Swapping side chains in a nanobody against a Weissella ceti bacteriocin immunity protein

The target was a bacteriocin immunity protein from Weissella ceti, possibly a single domain of it: MKTEDVLTLIQESALGLDTKQYPNLAQIFITFYAEKDKNIQGALARLNYALGQYQWDNQFKGPDFISKIRLSIKQVQNVRHGVGMSAAMLPIWFGH

The starting nanobody, numbered sequentially along its chain, was: EVQLVESGGGLVQAGGSLRLSCVASGITLTDDFTAWYRQPPGNERDWVATIYGSSTKYADSVKGRFTVSRDNAKNTLYLQMNSLEPEDTATYYCWDDDYDIWGQGTLVTVSS

Predicted structure:
């Protein structure tokens, strides 16, 4: 999977999002688009982290695209374990 | 081949207990999110519990009654279900975030 394929998935997901129902997800996408042109790899890593934090904070409820975007970012960045979402790598441990 | 296989479902009386297992093959369960969901008959799939490293989180409806755990040496996710209620009747699925894959499900029926 190439970075352009991940960007397409992110764009389709953001365009289909009901921003009134999901304002915090909308803000996550806004932050990504503000950052991506300066540092695409950093923006993707922060998006992956923000979406994981969203899942944890919202009891894993939300649109199906969240897990698909996160998987796609992991595949492009060639990371499956210990990147972004491990307790040792997060700025805060979920709830601590 | 990559798959998750749930087991341990069955018929149980209200107030009873069951332990579900989810064995991963073709992958190694990780310290990323690994979770249980359930789908009551004729309803949408609902989140039940997630384990992330040593941290756990539970849906309000199961908190205090269910315990999720992971045995990495056995590559297995568990759900201990105590004080079962008829509302817990559902097909239970395990899910792995790192691969975004689901098991086939195991049916739990709680009779009153």
């Amino acid at each position: 999977m190439k970075t352009e394929d991940v960007l397409t998935l992110i764009q389709e997901s953001a365009l289909g999002l009901d921003t009134k129902q999901y304002p915090n997800l909308a803000q996550i996408f806004i932050t990504f688009y503000a950052e991506k042109d300066k540092n695409i790899q950093g923006a993707l890593a922060r998006l992956n982290y923000a979406l994981g934090q969203y899942q944890w904070d919202n009891q894993f409820k939300g649109p199906d695209f969240i897990s698909k975007i996160r998987l796609s970012i992991k595949q492009v960045q060639n990371v499956r374990h210990g990147v972004g979402m491990s307790a040792a790598m997060l700025p805060i441990w979920f709830g601590h | 081949e990559v798959q998750l296989v749930e087991s341990g479902g069955g018929l149980v009386q209200a107030g009873g207990s069951l332990r579900l297992s989810c064995v991963a093959s073709g992958i190694t369960l990780t310290d990323d999110f690994t979770a249980w969901y359930r789908q009551p008959p004729g309803n949408e799939r609902d989140w039940v519990a997630t384990i992330y490293g040593s941290s756990t989180k539970y849906a309000d409806s199961v908190k205090g009654r269910f315990t999720v755990s992971r045995d990495n040496a056995k590559n297995t996710l568990y759900l201990q279900m105590n004080s079962l209620e008829p509302e817990d009747t559902a097909t239970y699925y395990c899910w792995d975030d790192d691969y975004d894959i689901w098991g086939q499900g195991t049916l739990v029926t709680v009779s009153s």

All structures and outcomes described here came from modelling, and none was checked by experiment.

Trial 1 swapped the binder's phenylalanine 33 to tyrosine in CDR1, which was predicted to destabilize the complex severely. Phe33 had nestled against the target's Gly52, Trp56, Phe60 and Phe94, while the variant could not be placed reliably. Tyrosine adds only a hydroxyl, so this largely aromatic patch probably had little room for it or no partner to offer it.

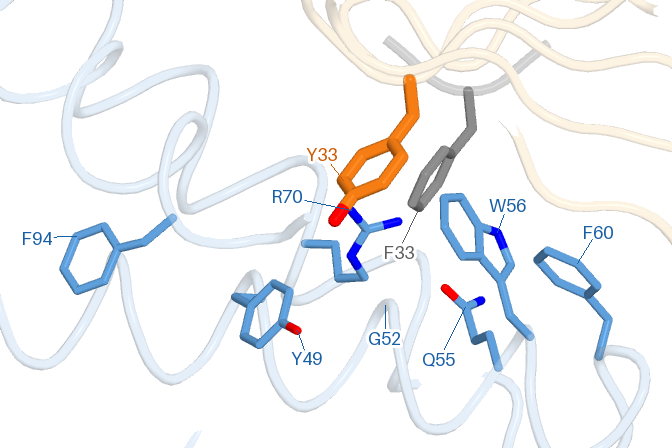
Phenylalanine 33 to tyrosine near the target's Gly52, Trp56, Phe60 and Phe94, with the old side chain gray, the new one orange and target residues blue. In every panel, a dashed line is a polar contact in that particular model; the text counts only contacts that most of the models share.

Trial 2 changed tyrosine 52 to phenylalanine in CDR2 and came out behind in the prediction. Tyr52 had rested against the target's Trp56, Leu90 and Phe94, and without its hydroxyl the binding position became uncertain. No hydrogen bond had been seen for that group, so the contacts left the loss unexplained.

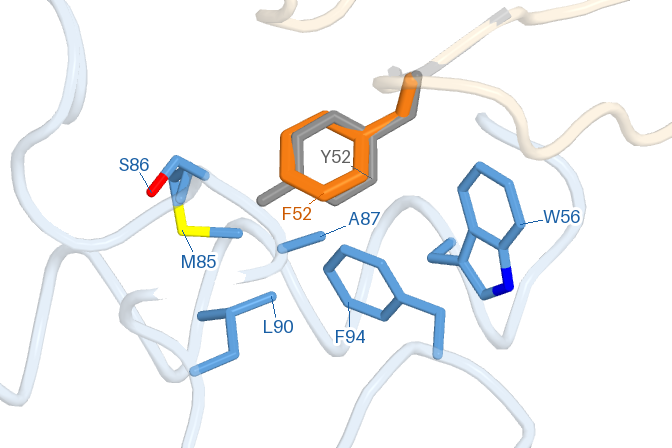
Tyrosine 52 to phenylalanine, overlaid on the parent's pose, with the target's Trp56, Leu90 and Phe94.

In trial 3, phenylalanine 33 to aspartate was computed to be highly unfavorable. No dependable pose replaced the ring's contacts with the target's Gly52, Trp56, Phe60 and Phe94. Burying a carboxylate is costly, and as with tyrosine, a polar group seemed ill suited to this spot.

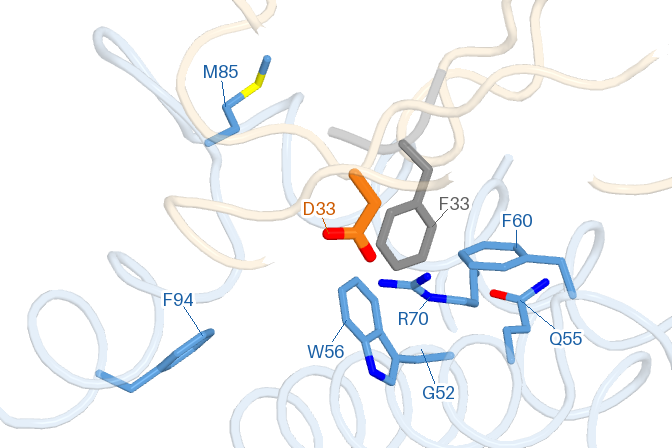
Phenylalanine 33 to aspartate beside the target's Gly52, Trp56, Phe60 and Phe94.

Trial 4 swapped tyrosine 99 to arginine in CDR3 and was predicted to improve binding. Both side chains only grazed the target's Leu71, and the binder's Asp98 lost its salt bridge to the target's Lys74, so the contacts did not account for the gain. The variant replaced the starting design as the parent, the best design so far and the base for further swaps.

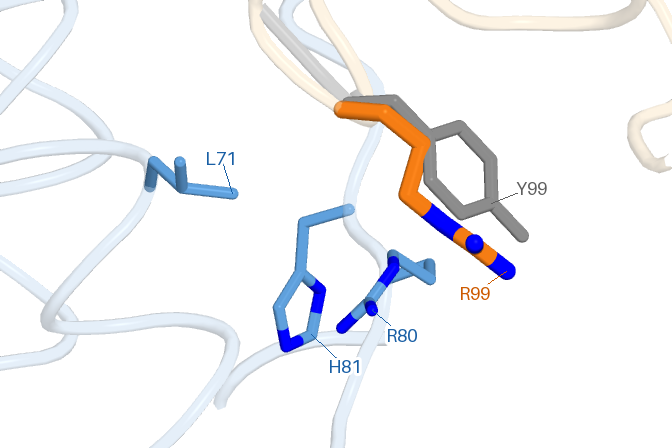
Tyrosine 99 to arginine with the target's Leu71, Arg80 and His81.

Trial 5, aspartate 32 to glycine in CDR1, was predicted to impair binding. Asp32 had formed a salt bridge with the target's Lys74 in the starting design, but it had no lasting contact in this parent, and neither did glycine. Lost negative charge or a more flexible loop might have been responsible. Asp32 stayed.

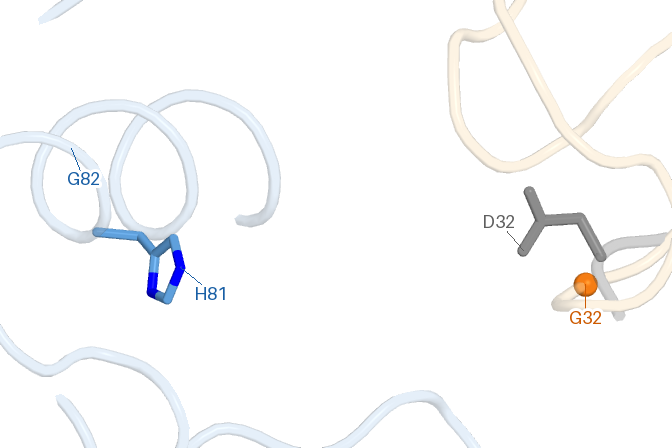
Aspartate 32 to glycine near the target's His81 and Gly82.

Trial 6 changed aspartate 32 to arginine and fell far behind in the prediction. A residue without a steady partner gave way to one that left the whole pose in doubt. Together with glycine, this suggested that negative charge helped here and positive charge hurt, perhaps because the target's Arg70 and Lys74 lay within reach of the loop.

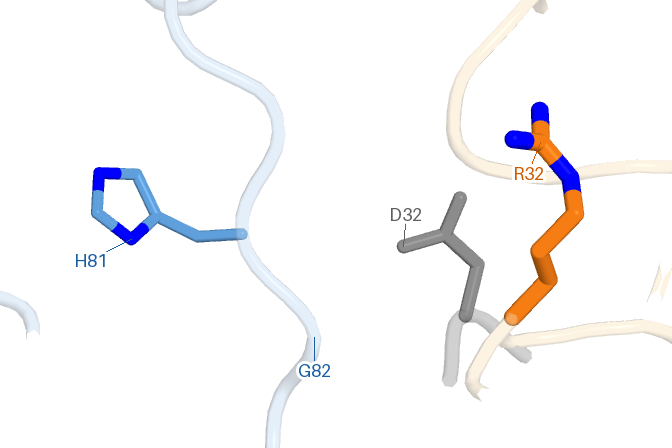
Aspartate 32 to arginine, overlaid on the parent's pose, near the target's His81 and Gly82.

With trial 7, aspartate 97 to glutamine in CDR3, the design came out ahead in the prediction. Asp97 had made salt bridges to the target's Arg70 and Lys74, plus a backbone hydrogen bond with Lys74. Gln97 instead hydrogen bonded to the target's Gln55, Arg70 and the backbone of Ser67, and lay against Ser67 and Arg70. The binder's Asp98 also regained its salt bridge to Lys74. Glutamine is longer and its amide both donates and accepts hydrogen bonds, which plausibly suited this mix of partners. The new parent carried Gln97 and Arg99.

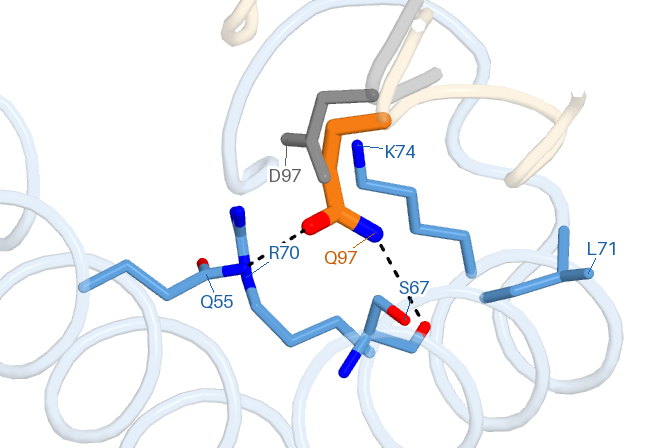
Aspartate 97 to glutamine among the target's Gln55, Ser67, Arg70 and Lys74.

Trial 8 repeated phenylalanine 33 to aspartate on this parent, and the swap was predicted to destabilize the complex greatly. The ring had been sitting against the target's Gly52, Gln55, Trp56 and Phe60, whereas the variant found no reliable placement. The changes in CDR3 had apparently not relieved the need for a nonpolar ring here.

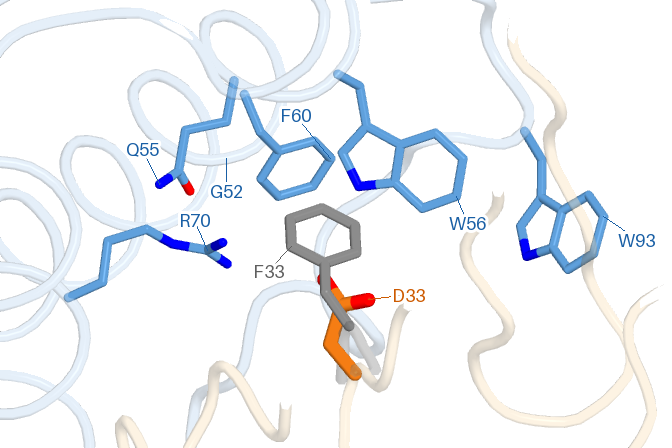
Phenylalanine 33 to aspartate with the target's Gly52, Gln55, Trp56 and Phe60.

Trial 9 swapped glutamine 97 to tryptophan, with a strongly unfavorable computed result. The binder adopted a different pose, in which Trp97 leaned on the target's Phe60, Ser67, Arg70 and Leu71 but made none of glutamine's hydrogen bonds. The bulky ring probably could not fit the original polar site, and its new contacts did not compensate.

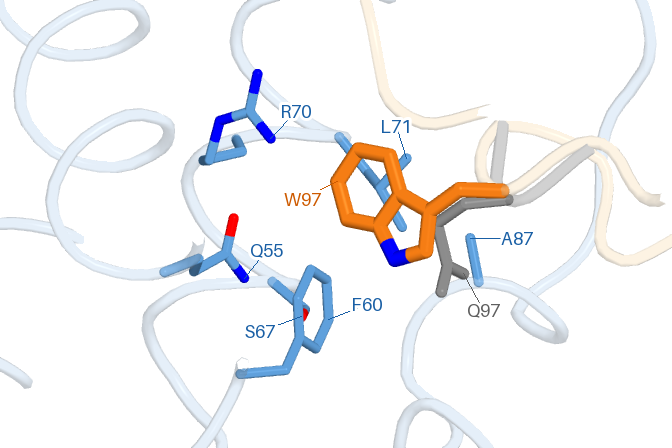
Glutamine 97 to tryptophan, with the parent overlaid on the new pose, near the target's Phe60, Ser67, Arg70 and Leu71.

In trial 10, aspartate 31 to phenylalanine in CDR1 was predicted to impair binding badly. Asp31 had no persistent contact with the target, yet the variant could not be positioned with any certainty. The contacts offered no explanation, though the swap may have disturbed the loop or removed a useful charge.

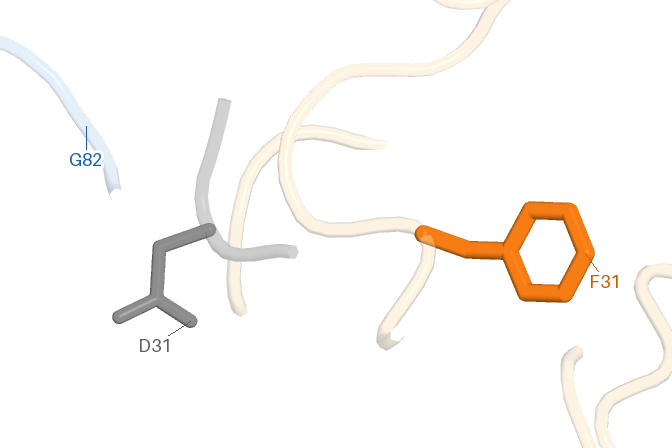
Aspartate 31 to phenylalanine, overlaid on the parent's pose, near the target's Gly82.

Trial 11, glutamine 97 to serine, came out far behind in the prediction. In place of glutamine's hydrogen bonds, Ser97 merely brushed the target's Arg70 and Lys74. The pose shifted, and the binder's Asp100 lost contact with the target's Leu71. Serine is polar, but it was probably too short to reach the partners that glutamine or aspartate had engaged.

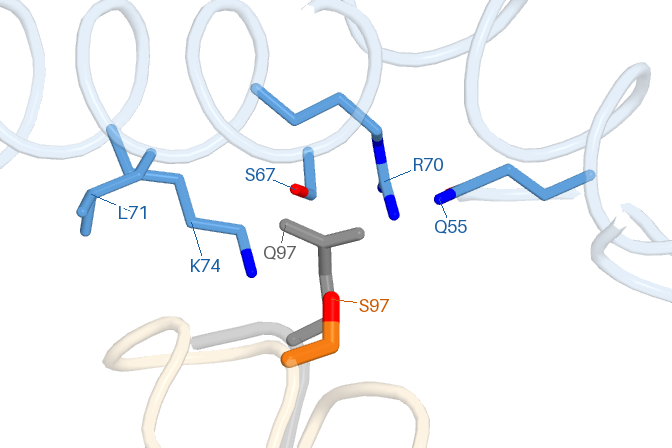
Glutamine 97 to serine with the target's Gln55, Ser67, Arg70 and Lys74.

Trial 12 changed aspartate 100 to glutamine in CDR3 and was computed to be very unfavorable. Asp100 had hydrogen bonded to the target's Ser67 and fitted against Ser67 and Leu71, while the variant had no trustworthy pose. The exchange that had helped at position 97 thus did not transfer. This site may have needed the shorter side chain, its charge, or both.

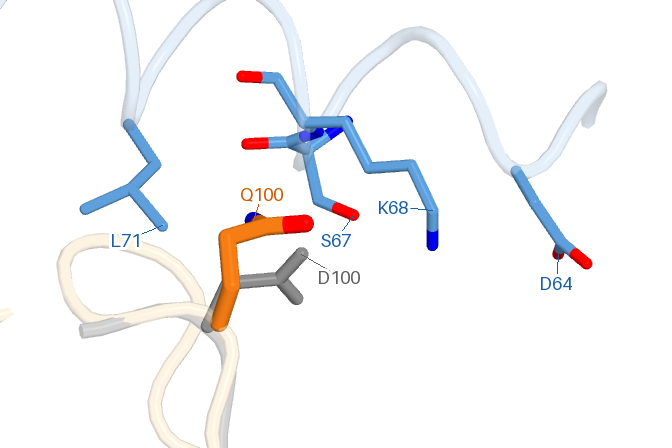
Aspartate 100 to glutamine, overlaid on the parent's pose, with the target's Ser67, Lys68 and Leu71.

Trial 13 swapped glutamine 97 to proline, which was predicted to destabilize the complex sharply. The modelling no longer settled on a pose. Proline could not reproduce the hydrogen bonds to the target's Gln55, Ser67 and Arg70, and its rigid ring may also have distorted CDR3.

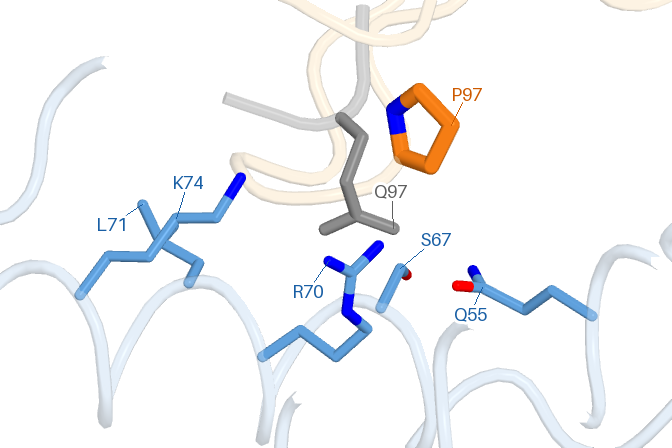
Glutamine 97 to proline, overlaid on the parent's pose, beside the target's Gln55, Ser67 and Arg70.

Trial 14 changed aspartate 98 to serine in CDR3 and was predicted to stabilize the complex. Asp98 had formed a salt bridge with the target's Lys74, whereas Ser98 made only glancing contact with that lysine and the target's Leu71. In the new model, the binder's Asp31 paired with Lys74 and its Asp32 with the target's Arg70. CDR1 may therefore have met these charges well enough to make Asp98 dispensable. Ser98 joined Gln97 and Arg99 in the parent.

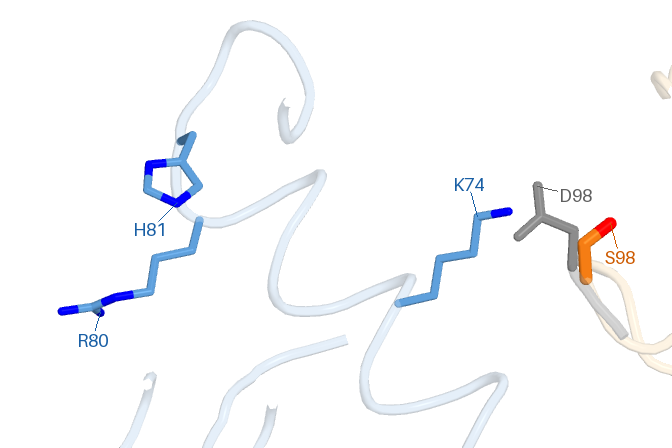
Aspartate 98 to serine near the target's Lys74, Arg80 and His81.

Trial 15 revisited glutamine 97 to tryptophan, now beside Ser98, and was predicted to impair binding severely. Glutamine's hydrogen bonds to the target's Gln55, Ser67 and Arg70 gave way to an unresolved pose. A smaller neighbor had apparently not made the site any more welcoming to a large ring.

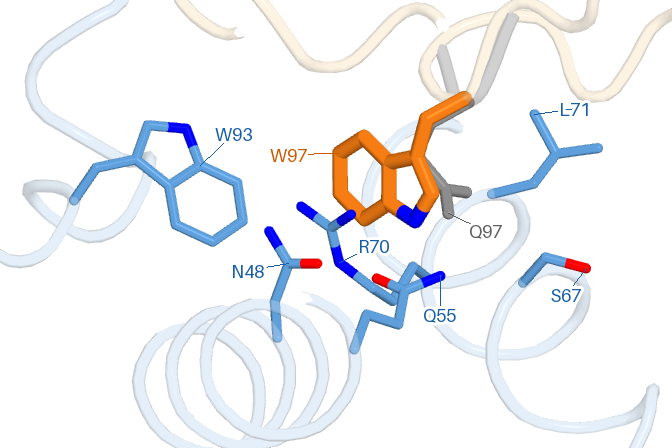
Glutamine 97 to tryptophan, overlaid on the parent's pose, with the target's Gln55, Ser67, Arg70 and Leu71.

Trial 16, serine 55 to lysine in CDR2, came out about level in the prediction. Both residues lay against the target's Trp56, and lysine gained no new partner, suggesting that this position tolerated extra length and charge without profiting from them. The parent kept Ser55.

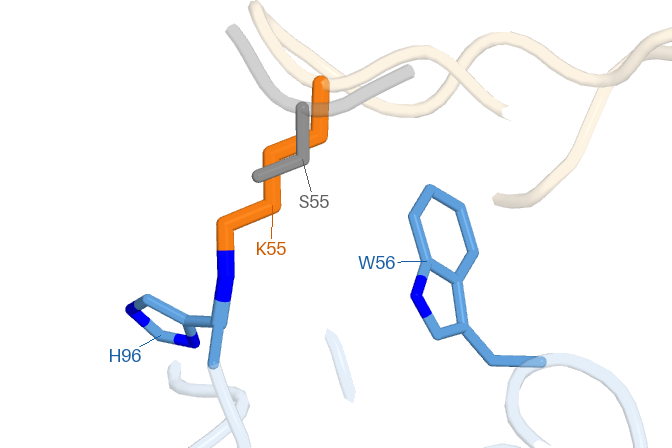
Serine 55 to lysine near the target's Trp56.

The best design overall came from trial 14 and combined tyrosine 99 to arginine, aspartate 97 to glutamine and aspartate 98 to serine. It finished far ahead of the start in the prediction, with a confidently modelled interface. Its sequence was: EVQLVESGGGLVQAGGSLRLSCVASGITLTDDFTAWYRQPPGNERDWVATIYGSSTKYADSVKGRFTVSRDNAKNTLYLQMNSLEPEDTATYYCWDQSRDIWGQGTLVTVSS

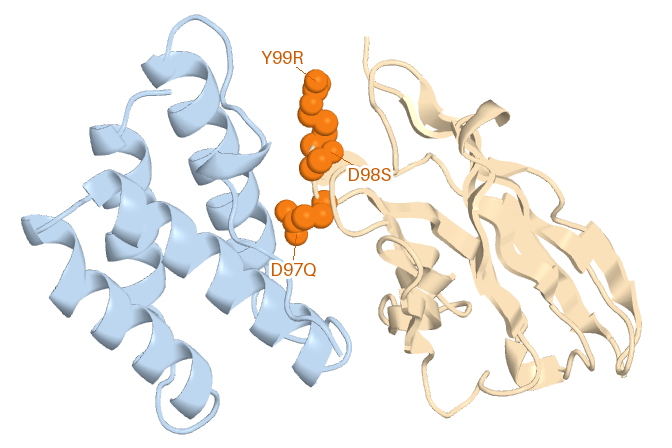
The whole final complex, with the target pale blue, the binder pale orange and the side chains that differ from the start as orange spheres.

For this target, the predictions favored a binder that covered an aromatic patch and matched the polar helix surface beside it. The target's Trp56 and Phe60 called for phenylalanine at binder position 33, without an added hydroxyl or charge. The binder's Trp47, Thr50 and Trp95 also met Phe60, and its Lys57 hydrogen bonded to the backbone of Trp56, though none of these was varied. Position 52, which ended up against the target's Trp93, did better as tyrosine than as phenylalanine, while position 55 accepted serine or lysine.

On the polar side, the predictions favored glutamine at binder position 97, reaching the target's Gln55, Ser67 and Arg70, and aspartate at 100, against the target's Ser67 and Leu71. They also favored keeping the binder's Asp31 and Asp32 opposite the target's Lys74 and Arg70, along with serine at 98 and arginine at 99, although neither of those made a substantial contact. The swaps to avoid were bulky, very short or rigid side chains at 97, glutamine at 100, and removal of the CDR1 aspartates, even when a model showed them without a partner.